# Substitutions in an antibody Fv against a HicA family toxin

The surface covered by this antibody Fv ran from a lysine-rich helix across neighbouring strands to a loop, mixing positive charges with hydrophobic side chains. It belonged to an addiction module toxin of the HicA family.

Target sequence: MSIVPMVKPKELIKVLLKAGFKIIRQTGSHVRLERQFDRSIRVTVPIHNNDLPRRLLMDILKQAGLTVEKLKELL

Starting Fv: VH: QITLKESGPTLVKPTQTLTLTCTFSGFSLSDGTAIASWIRQPPGKALEWLALILSFDLKSNNPSLKSRLTVTKDTSKNQVVLTMTNMDPVDTATYYCARMLWDGDNDYWGQGTLVTVSS VL: DIQMTQSPSSLSTSVGDRVTITCRASQGVLAFFAWYQQKPGKAPKLLIYEASKLQSGVASRFSGSGSGTDFTFTISSLQPEDVATYFCQQGSYLLFTFGQGTKLEIK

Here is the predicted structure of the unmutated complex.
């Protein structure tokens, strides 16, 4: 069983930027990102100070096409 | 109108630390969609990326320069600062700051500043 | 580091000719692939971003294509003002590298 790290929203946004996503909109409560070269791949990350719920983190990773291993590598 | 201006010394002795400042006008560094970057070009040679800083305190430095580089920003002064330690004559180059967009429109470069490293 | 190999290193051709410059990456490029034009004594100017998108205010004779490791820049009909050095750039993992440049001249 792979250990899923506890990740804050801003940490996940940094991972997505490293993985080739770009910010297309930023509000006070959310950041919307789109994969470079494939605009059909979009994710939204809420901005708050708490760790992301595990289910939400895993849903965002799946939408982004990232594995937990890649997440750990880019943290 | 967006403009960028590099400022700092134009002559530096070997082993000294170079500090360059990029001042932005017409654009706020607190905008989360922009990347502030430093690039240099030795005379007659290719462009070499040095460092960047963007929102969420994410920084990236050229790994071939090891830890000689520090990049910081001061949003209250609308400035980005590059510090490069242990300067050597091979570091003689024109140094540029640039603003790059995630969206790709309105990419802006400063005019560049030639920094000569010699005794 | 992803290394960029740009070819040719220099090119001399005639006004009206089609110009093609290529960049090959040592690994697949994930982000920030771009083409720049640089004239002597000037800062580089962005022409093409995201491999194929034309920057605002840039003439339509410039175009880019490619994905993965192979990228192509084209000037459909060379104009006298296009004499410059051209660079490709990639920025996967926020680690940027430039190609070595192609010096373009008119015969």
């Amino acid at each position: 069983m792979s250990i899923v790290p506890m990740v804050k929203p801003k940490e996940l946004i940094k991972v997505l930027l490293k993985a080739g996503f770009k910010i297309i909109r930023q509000t006070g409560s959310h950041v919307r990102l789109e994969r470079q070269f494939d605009r059909s791949i979009r994710v939204t990350v809420p901005i708050h100070n708490n760790d992301l719920p595990r289910r939400l983190l895993m849903d965002i990773l799946k939408q982004a096409g990232l594995t937990v291993e890649k997440l750990k590598e880019l943290l | 109108q967006i403009t960028l201006k590099e400022s700092g010394p134009t002559l530096v002795k070997p082993t000294q630390t170079l500090t360059l400042t990029c001042t932005f006008s017409g654009f706020s560094l607190s905008d989360g969609t922009a990347i502030a970057s430093w690039i240099r070009q030795p005379p007659g040679k290719a462009l070499e990326w040095l460092a960047l800083i963007l929102s969420f305190d994410l920084k990236s430095n050229n790994p071939s320069l090891k830890s000689r580089l520090t990049v910081t920003k001061d949003t209250s002064k609308n400035q980005v600062v590059l510090t490069m330690t242990n300067m050597d004559p091979v570091d003689t180059a024109t140094y540029y700051c640039a603003r790059m967009l995630w969206d790709g429109d309105n990419d802006y470069w400063g005019q560049g500043t030639l920094v000569t490293v010699s005794s | 580091d992803i290394q960029m190999t740009q070819s040719p290193s220099s090119l001399s051709t005639s006004v009206g000719d089609r110009v093609t410059i290529t960049c090959r990456a040592s690994q697949g490029v994930l982000a920030f692939f771009a083409w720049y034009q640089q004239k002597p004594g000037k800062a580089p100017k962005l022409l093409i971003y995201e491999a194929s998108k034309l920057q605002s205010g840039v003439a339509s004779r410039f175009s880019g294509s490619g994905s993965g490791t192979d990228f192509t820049f084209t000037i459909s009909s060379l104009q006298p003002e296009d004499v410059a050095t051209y660079f490709c750039q990639q920025g996967s993992y926020l680690l940027f590298t430039f190609g070595q440049g192609t010096k373009l001249e008119i015969k």

Nothing here was measured experimentally; all structures and effects on binding were computational predictions. Residues are numbered sequentially along each chain, rather than by an antibody scheme. Binder residues are marked VH or VL, and unmarked ones belong to the target. Each design was built on and compared with the baseline, the best design up to that point.

At the start, VH Phe56 and VH Leu58 in CDR-H2 lay against the target helix around Lys10, Ile13 and Lys14, while CDR-L3 met it at Leu17 and Lys18. CDR-H3 covered the strand at Lys22 and Ile23, and CDR-L1 reached the loop at Gln36.

## Tyrosine in place of VL Leu30

Tyrosine in place of VL Leu30, in CDR-L1, was predicted to impair binding. The leucine had only grazed Ala19, Gly20, Gln36 and Phe37. The tyrosine design could not be placed reliably on the target, so there were no new contacts to explain the result. The starting Fv remained the baseline.

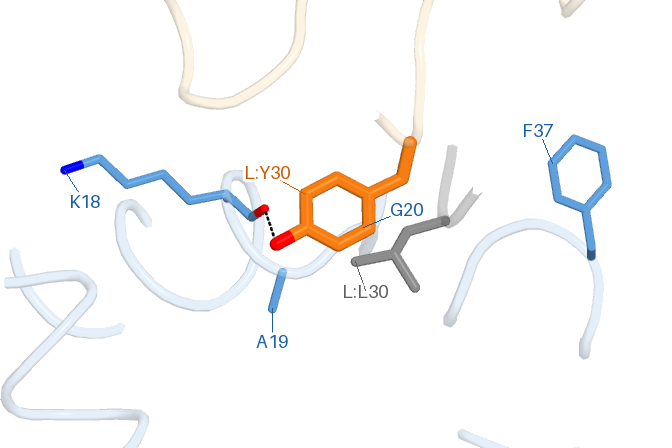
Tyrosine (new side chain, orange) in place of VL Leu30 (old side chain, gray), with target Lys18, Ala19, Gly20 and Phe37 in blue. Each close-up shows one of several predicted models, with close polar atoms joined by dashes; some don't hold up in repeat predictions, and the text doesn't count them.

## Phenylalanine in place of VL Leu30

Phenylalanine at the same position was predicted to improve binding greatly. Its ring settled against Ala19 and Gly20 at the end of the helix, where small residues can leave room for a flat, nonpolar group. Elsewhere, VH Phe56 gained a backbone hydrogen bond to Lys10, and VH Leu58 reached Ile13. Tyrosine differs only by a hydroxyl, which suggested that the site tolerated that extra length or polarity poorly. The phenylalanine was carried forward.

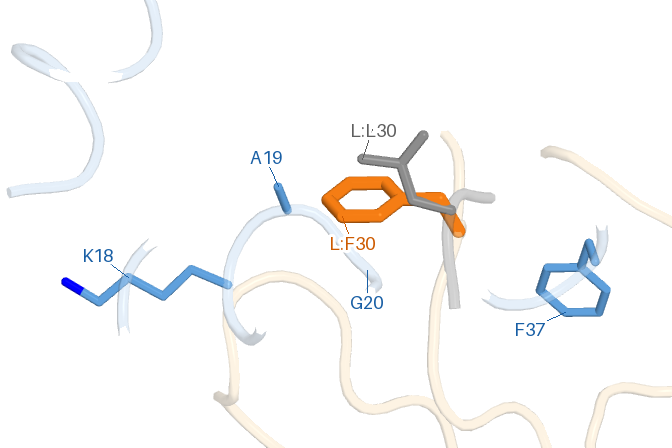
Phenylalanine in place of VL Leu30, with target Lys18, Ala19, Gly20 and Phe37.

## Isoleucine in place of VH Ser55

In CDR-H2, isoleucine in place of VH Ser55 was predicted to improve binding. Serine had scarcely reached Gln26, whereas the larger, branched isoleucine packed against it. VH Phe56 gave up its own Gln26 contact and its hydrogen bond to Lys10. However, VH Leu54 now met Leu17, and VL Glu50 gained packing against Gln36 and a hydrogen bond to the Phe37 backbone. The benefit may therefore have been spread across the interface. This design became the baseline.

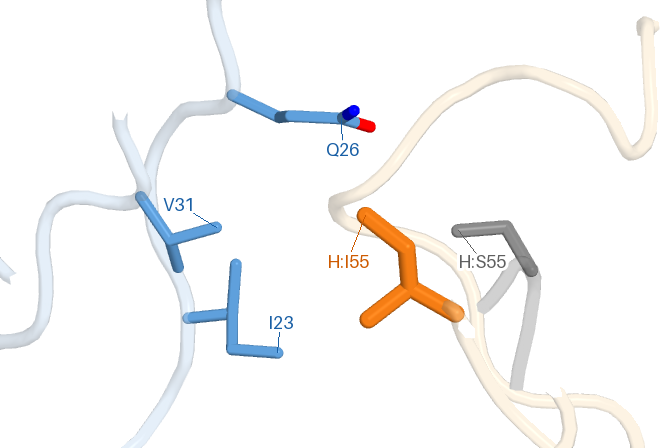
Isoleucine in place of VH Ser55, with target Ile23, Gln26 and Val31.

## Glycine in place of VL Tyr93

Glycine in place of VL Tyr93, in CDR-L3, was predicted to impair binding. The tyrosine had made a backbone-to-backbone hydrogen bond with Lys18 and rested against Leu74 in the C-terminal helix. Glycine kept only a faint touch on Lys18, and VL Glu50 lost its packing against Gln36. A new salt bridge from VH Asp103 to Lys22 apparently did not compensate, and the tyrosine stayed.

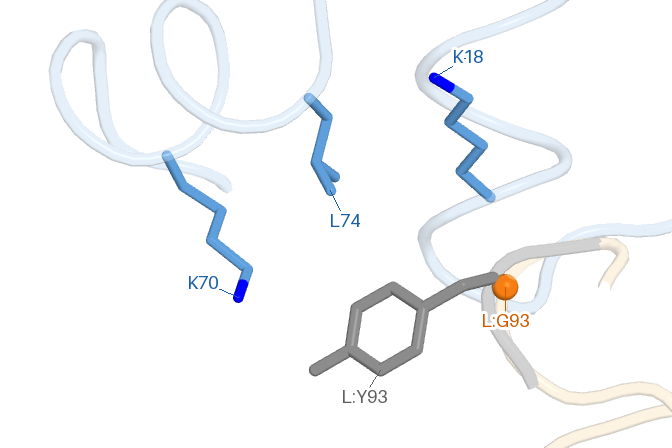
Glycine in place of VL Tyr93, with target Lys18, Lys70 and Leu74.

## Proline in place of VL Leu94

One residue along, proline in place of VL Leu94 was predicted to impair binding severely. Leucine had lain against Leu17 and Lys18, but proline made no lasting contact. VH Leu54 also left Leu17, and VH Lys59 lost a backbone hydrogen bond to Lys14. Despite some gains elsewhere, the short, rigid proline probably loosened the hold on the helix. It was not kept.

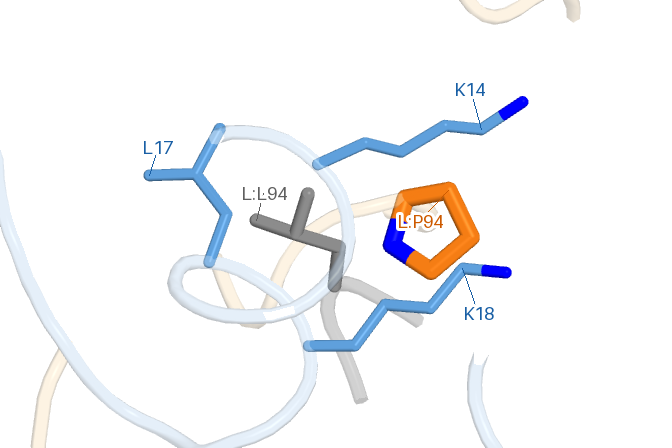
Proline in place of VL Leu94, with target Lys14, Leu17 and Lys18.

## Histidine in place of VH Ile55 and valine in place of VL Glu50

Together, histidine in place of VH Ile55 and valine in place of VL Glu50 were predicted to impair binding greatly. Histidine preserved the packing against Gln26 and added a hydrogen bond to it. In CDR-L2, glutamate had packed against Gln36 and Phe37, hydrogen-bonded to the Phe37 backbone and formed a salt bridge with Arg39; valine retained only the Phe37 packing. Those lost polar contacts were a plausible cause, although the pair did not separate the effects. Neither substitution was adopted.

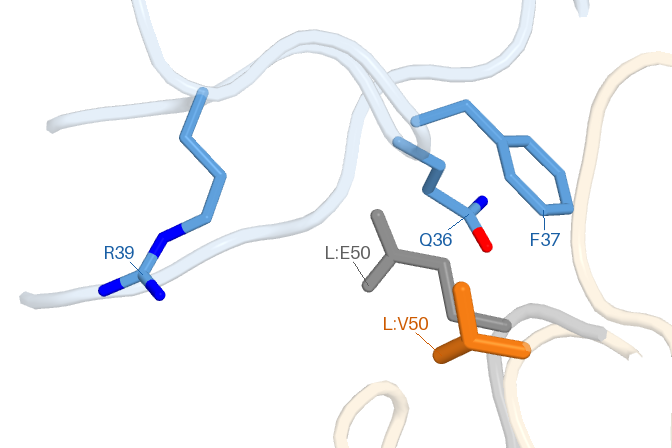
Valine in place of VL Glu50, with target Gln36, Phe37 and Arg39.

## Proline in place of VH Phe56 and isoleucine in place of VL Glu50

Proline in place of VH Phe56, combined with isoleucine in place of VL Glu50, was predicted to impair binding sharply. The design removed both a ring that had contacted Lys10, Ile13, Val31 and Ile47 and the carboxylate paired with Arg39. No dependable model of the complex emerged, so the new contacts and each substitution's share of the loss were unknown. The baseline stood.

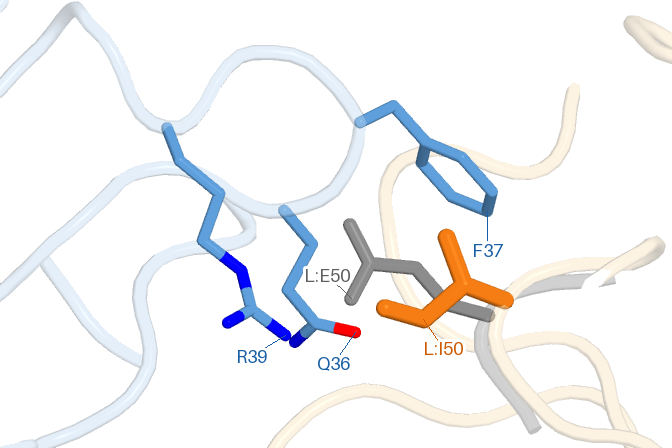
Isoleucine in place of VL Glu50, laid onto the earlier design's pose, with target Gln36, Phe37 and Arg39.

## Glycine in place of VL Phe30

Putting glycine in place of VL Phe30 was predicted to impair binding greatly. The packing against Ala19 and Gly20 vanished, leaving a glancing contact with Phe37. VH Leu54 lost Leu17, and the hydrogen bonds from VH Lys59 to Lys14 and from VL Glu50 to Phe37 also disappeared. The ring seemed to help seat the whole Fv, and it was retained.

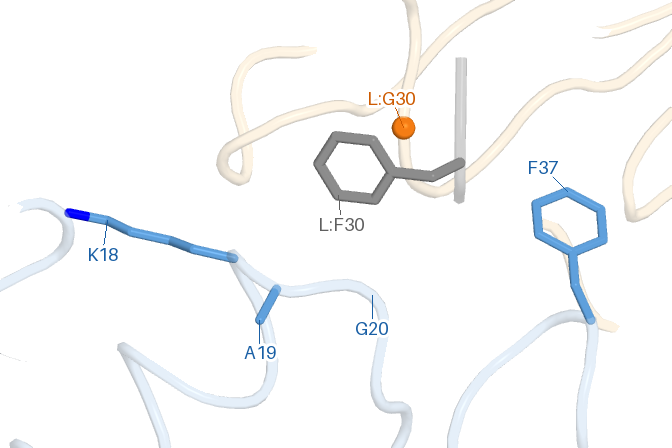
Glycine in place of VL Phe30, with target Lys18, Ala19, Gly20 and Phe37.

## Tyrosine in place of VH Ala34 and proline in place of VH Trp102

A design with tyrosine in place of VH Ala34 and proline in place of VH Trp102 was predicted to improve binding. In CDR-H3, tryptophan had packed against Lys22 and made a backbone hydrogen bond to it. Proline kept that bond, added one to Arg39 and packed against Ile24 instead. Its ring restricts the backbone, which may have positioned its carbonyl toward these basic residues.

Neither alanine nor tyrosine at VH position 34, in CDR-H1, held a steady target contact, but an indirect contribution could not be excluded. The credit belonged to the pair, and both entered the baseline.

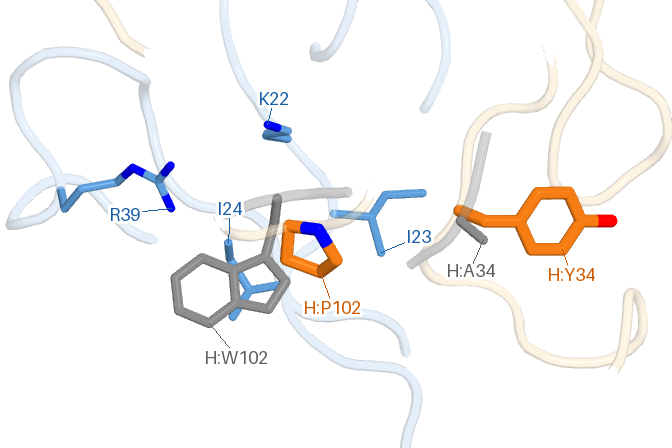
Proline in place of VH Trp102 and tyrosine in place of VH Ala34, with target Lys22, Ile23, Ile24 and Arg39.

## Proline in place of VH Thr33 and glutamine in place of VL Leu95

Proline in place of VH Thr33 and glutamine in place of VL Leu95 were jointly predicted to impair binding. The CDR-H1 threonine had touched both Ile23 and Arg25, while proline reached only Ile23. Its neighbour VH Gly32 also lost a backbone hydrogen bond to Gln26. VL position 95, in CDR-L3, had no consistent target contact before or after, leaving its role unclear. Both substitutions were dropped.

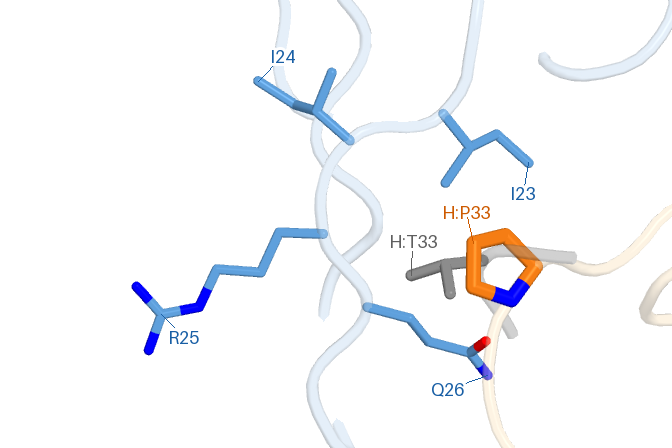
Proline in place of VH Thr33, with target Ile23, Ile24, Arg25 and Gln26.

## Serine in place of VH Gly32 and leucine in place of VL Ser92

Pairing serine in place of VH Gly32 with leucine in place of VL Ser92 was predicted to impair binding severely. The new serine packed against Gln26 but lacked glycine's backbone hydrogen bond to it. In CDR-L3, leucine merely brushed Leu17 and Lys18, much as serine had brushed Lys18. CDR-H2 gained contacts with Lys10, Gln26 and Val31 while losing others with Ile13 and Leu17, and VH Pro102 lost its bond to Lys22. This design alone could not apportion the damage, and it was set aside.

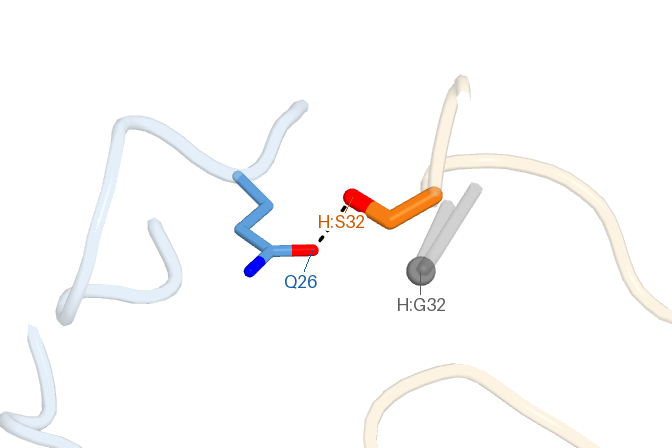
Serine in place of VH Gly32, with target Gln26.

## Proline in place of VH Thr33 alone

On its own, proline in place of VH Thr33 was predicted to impair binding. The Arg25 packing and the bond from VH Gly32 to Gln26 disappeared again, and VH Leu54 left Leu17. Proline was thus enough to cause a setback without the VL glutamine, perhaps by constraining CDR-H1 in a shape less suited to the strand. Threonine stayed.

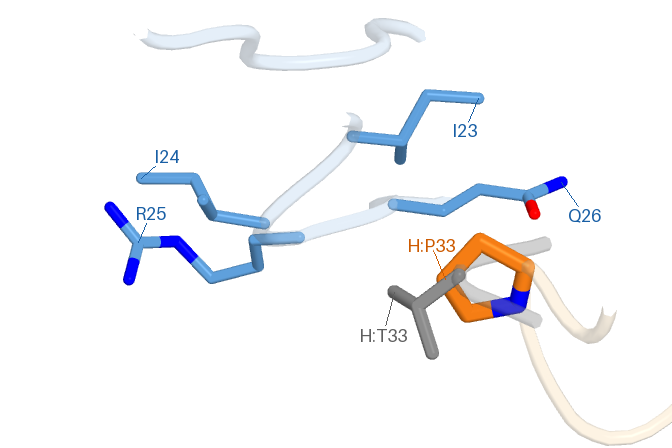
Proline in place of VH Thr33, beside target Ile23, Ile24, Arg25 and Gln26.

## Glycine in place of VL Tyr93, revisited

On the updated baseline, glycine in place of VL Tyr93 was predicted to impair binding greatly. This time the backbone hydrogen bond with Lys18 survived, and VL Leu94 gained packing against Lys18. Both glycine designs lacked the Leu74 contact, which pointed to the tyrosine side chain, although glycine's flexibility may also have mattered. The baseline was unchanged.

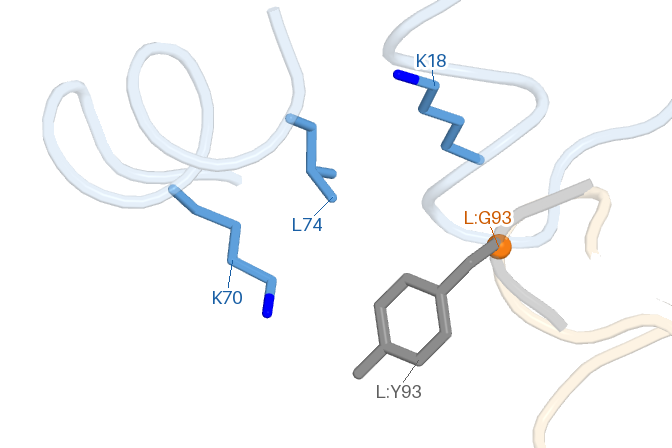
Glycine in place of VL Tyr93, beside target Lys18, Lys70 and Leu74.

## Leucine in place of VL Ser92 alone

Leucine in place of VL Ser92 was, by itself, predicted to impair binding severely. Where serine had skimmed Lys18, leucine skimmed Leu17 and Lys18 without packing firmly. Contacts appeared at Lys10, Gln36 and Phe37, but VH Leu54 lost Leu17, VH Leu58 lost Ile13, and VH Lys59 lost its bond to Lys14. The added bulk may have shifted the Fv on the helix. Serine was kept.

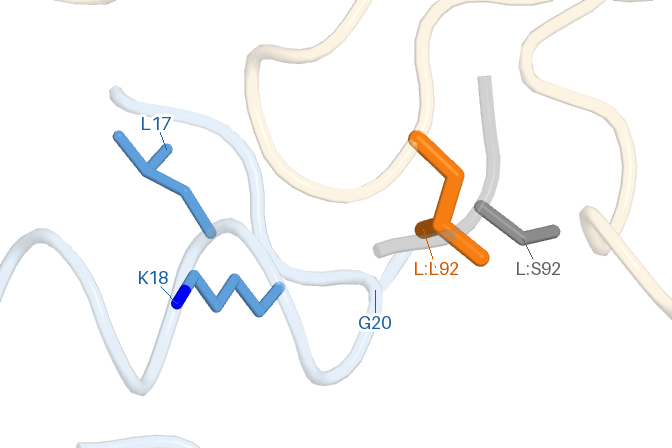
Leucine in place of VL Ser92, with target Leu17, Lys18 and Gly20.

## Isoleucine in place of VL Glu50 alone

As a single substitution, isoleucine in place of VL Glu50 was predicted to impair binding greatly. Like valine, it still lay against Phe37 but gave up the Gln36 packing, the hydrogen bond to the Phe37 backbone and the Arg39 salt bridge. With no contacts changing elsewhere, the result suggested that hydrophobic packing could not replace the carboxylate. Glutamate remained.

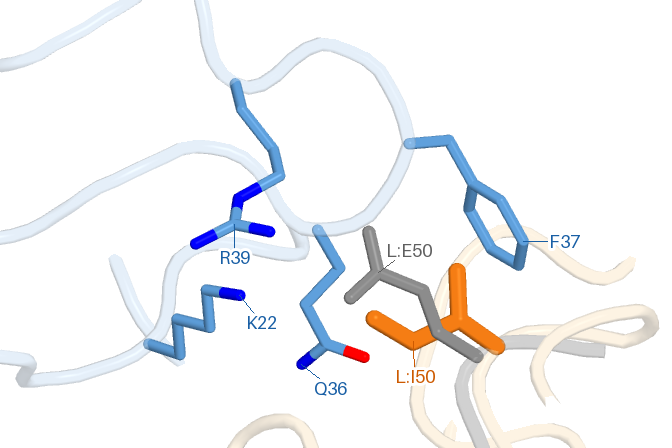
Isoleucine in place of VL Glu50, with target Lys22, Gln36, Phe37 and Arg39.

## Tryptophan in place of VL Glu50

Tryptophan in place of VL Glu50 was predicted to impair binding sharply. It packed against Gln36 and Phe37 and hydrogen-bonded to Gln36, and VL Lys53 no longer sat near the like-charged Arg39. These apparent advantages came without the salt bridge or the bond to the Phe37 backbone, strengthening the inference that those particular interactions mattered. The design was not adopted.

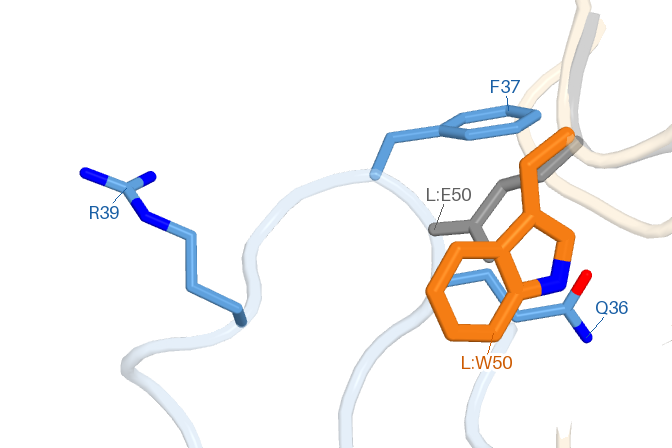
Tryptophan in place of VL Glu50, with target Gln36, Phe37 and Arg39.

## Glutamate in place of VH Lys59

With glutamate in place of VH Lys59, in CDR-H2, binding was predicted to stay about the same. Both residues hydrogen-bonded to Lys14 through their backbone, which probably explained why reversing the charge mattered so little. No salt bridge formed; VL Leu94 gained contact with Lys18, and VH Leu58 lost Ile13. Lysine was retained.

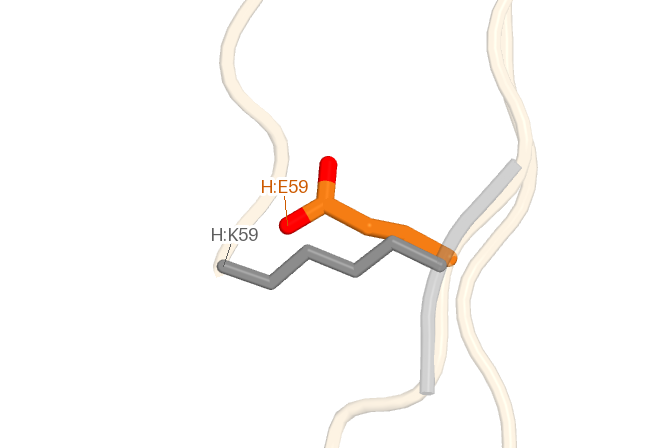
Glutamate in place of VH Lys59, with no target residue close enough to be drawn.

## The resulting Fv

The best design carried phenylalanine in place of VL Leu30, isoleucine in place of VH Ser55, tyrosine in place of VH Ala34 and proline in place of VH Trp102. Together they were predicted to improve binding greatly over the start, and the interface was modelled with confidence.

Final Fv: VH: QITLKESGPTLVKPTQTLTLTCTFSGFSLSDGTYIASWIRQPPGKALEWLALILIFDLKSNNPSLKSRLTVTKDTSKNQVVLTMTNMDPVDTATYYCARMLPDGDNDYWGQGTLVTVSS VL: DIQMTQSPSSLSTSVGDRVTITCRASQGVFAFFAWYQQKPGKAPKLLIYEASKLQSGVASRFSGSGSGTDFTFTISSLQPEDVATYFCQQGSYLLFTFGQGTKLEIK

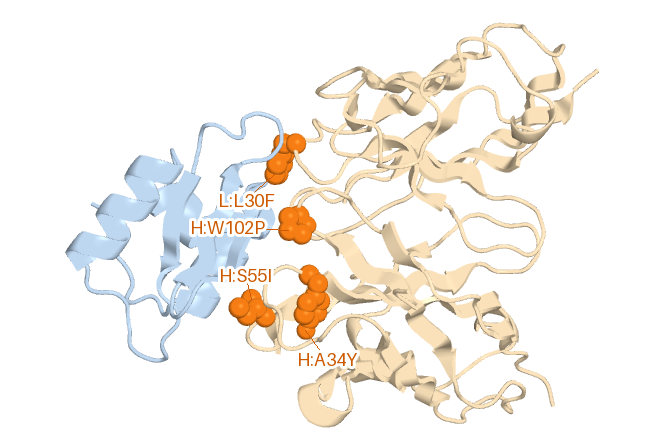
The whole final complex, with the target pale blue, the binder pale orange and side chains that differ from the start as orange spheres.

## What this target wanted from a binder

The predictions favored nonpolar packing on and around the target helices: phenylalanine at VL 30 over Ala19 and Gly20, tyrosine at VL 93 against Leu74, and leucine at VL 94 against Leu17. VH Leu54, VH Phe56 and VH Leu58 completed that surface, though none was varied alone. Along the strands, they favored isoleucine at VH 55 beside Gln26, threonine at VH 33 against Ile23 and Arg25, and proline at VH 102 together with tyrosine at VH 34. At the loop, they favored glutamate at VL 50, which engaged both Arg39 and the Phe37 backbone. Negative charge appeared useful where it had a specific partner, since adding it at VH 59 changed little.

The predictions argued against uncharged replacements for VL Glu50, glycine at VL 30 or VL 93, tyrosine at VL 30, the bulk of leucine at VL 92, and proline at VH 33 or VL 94.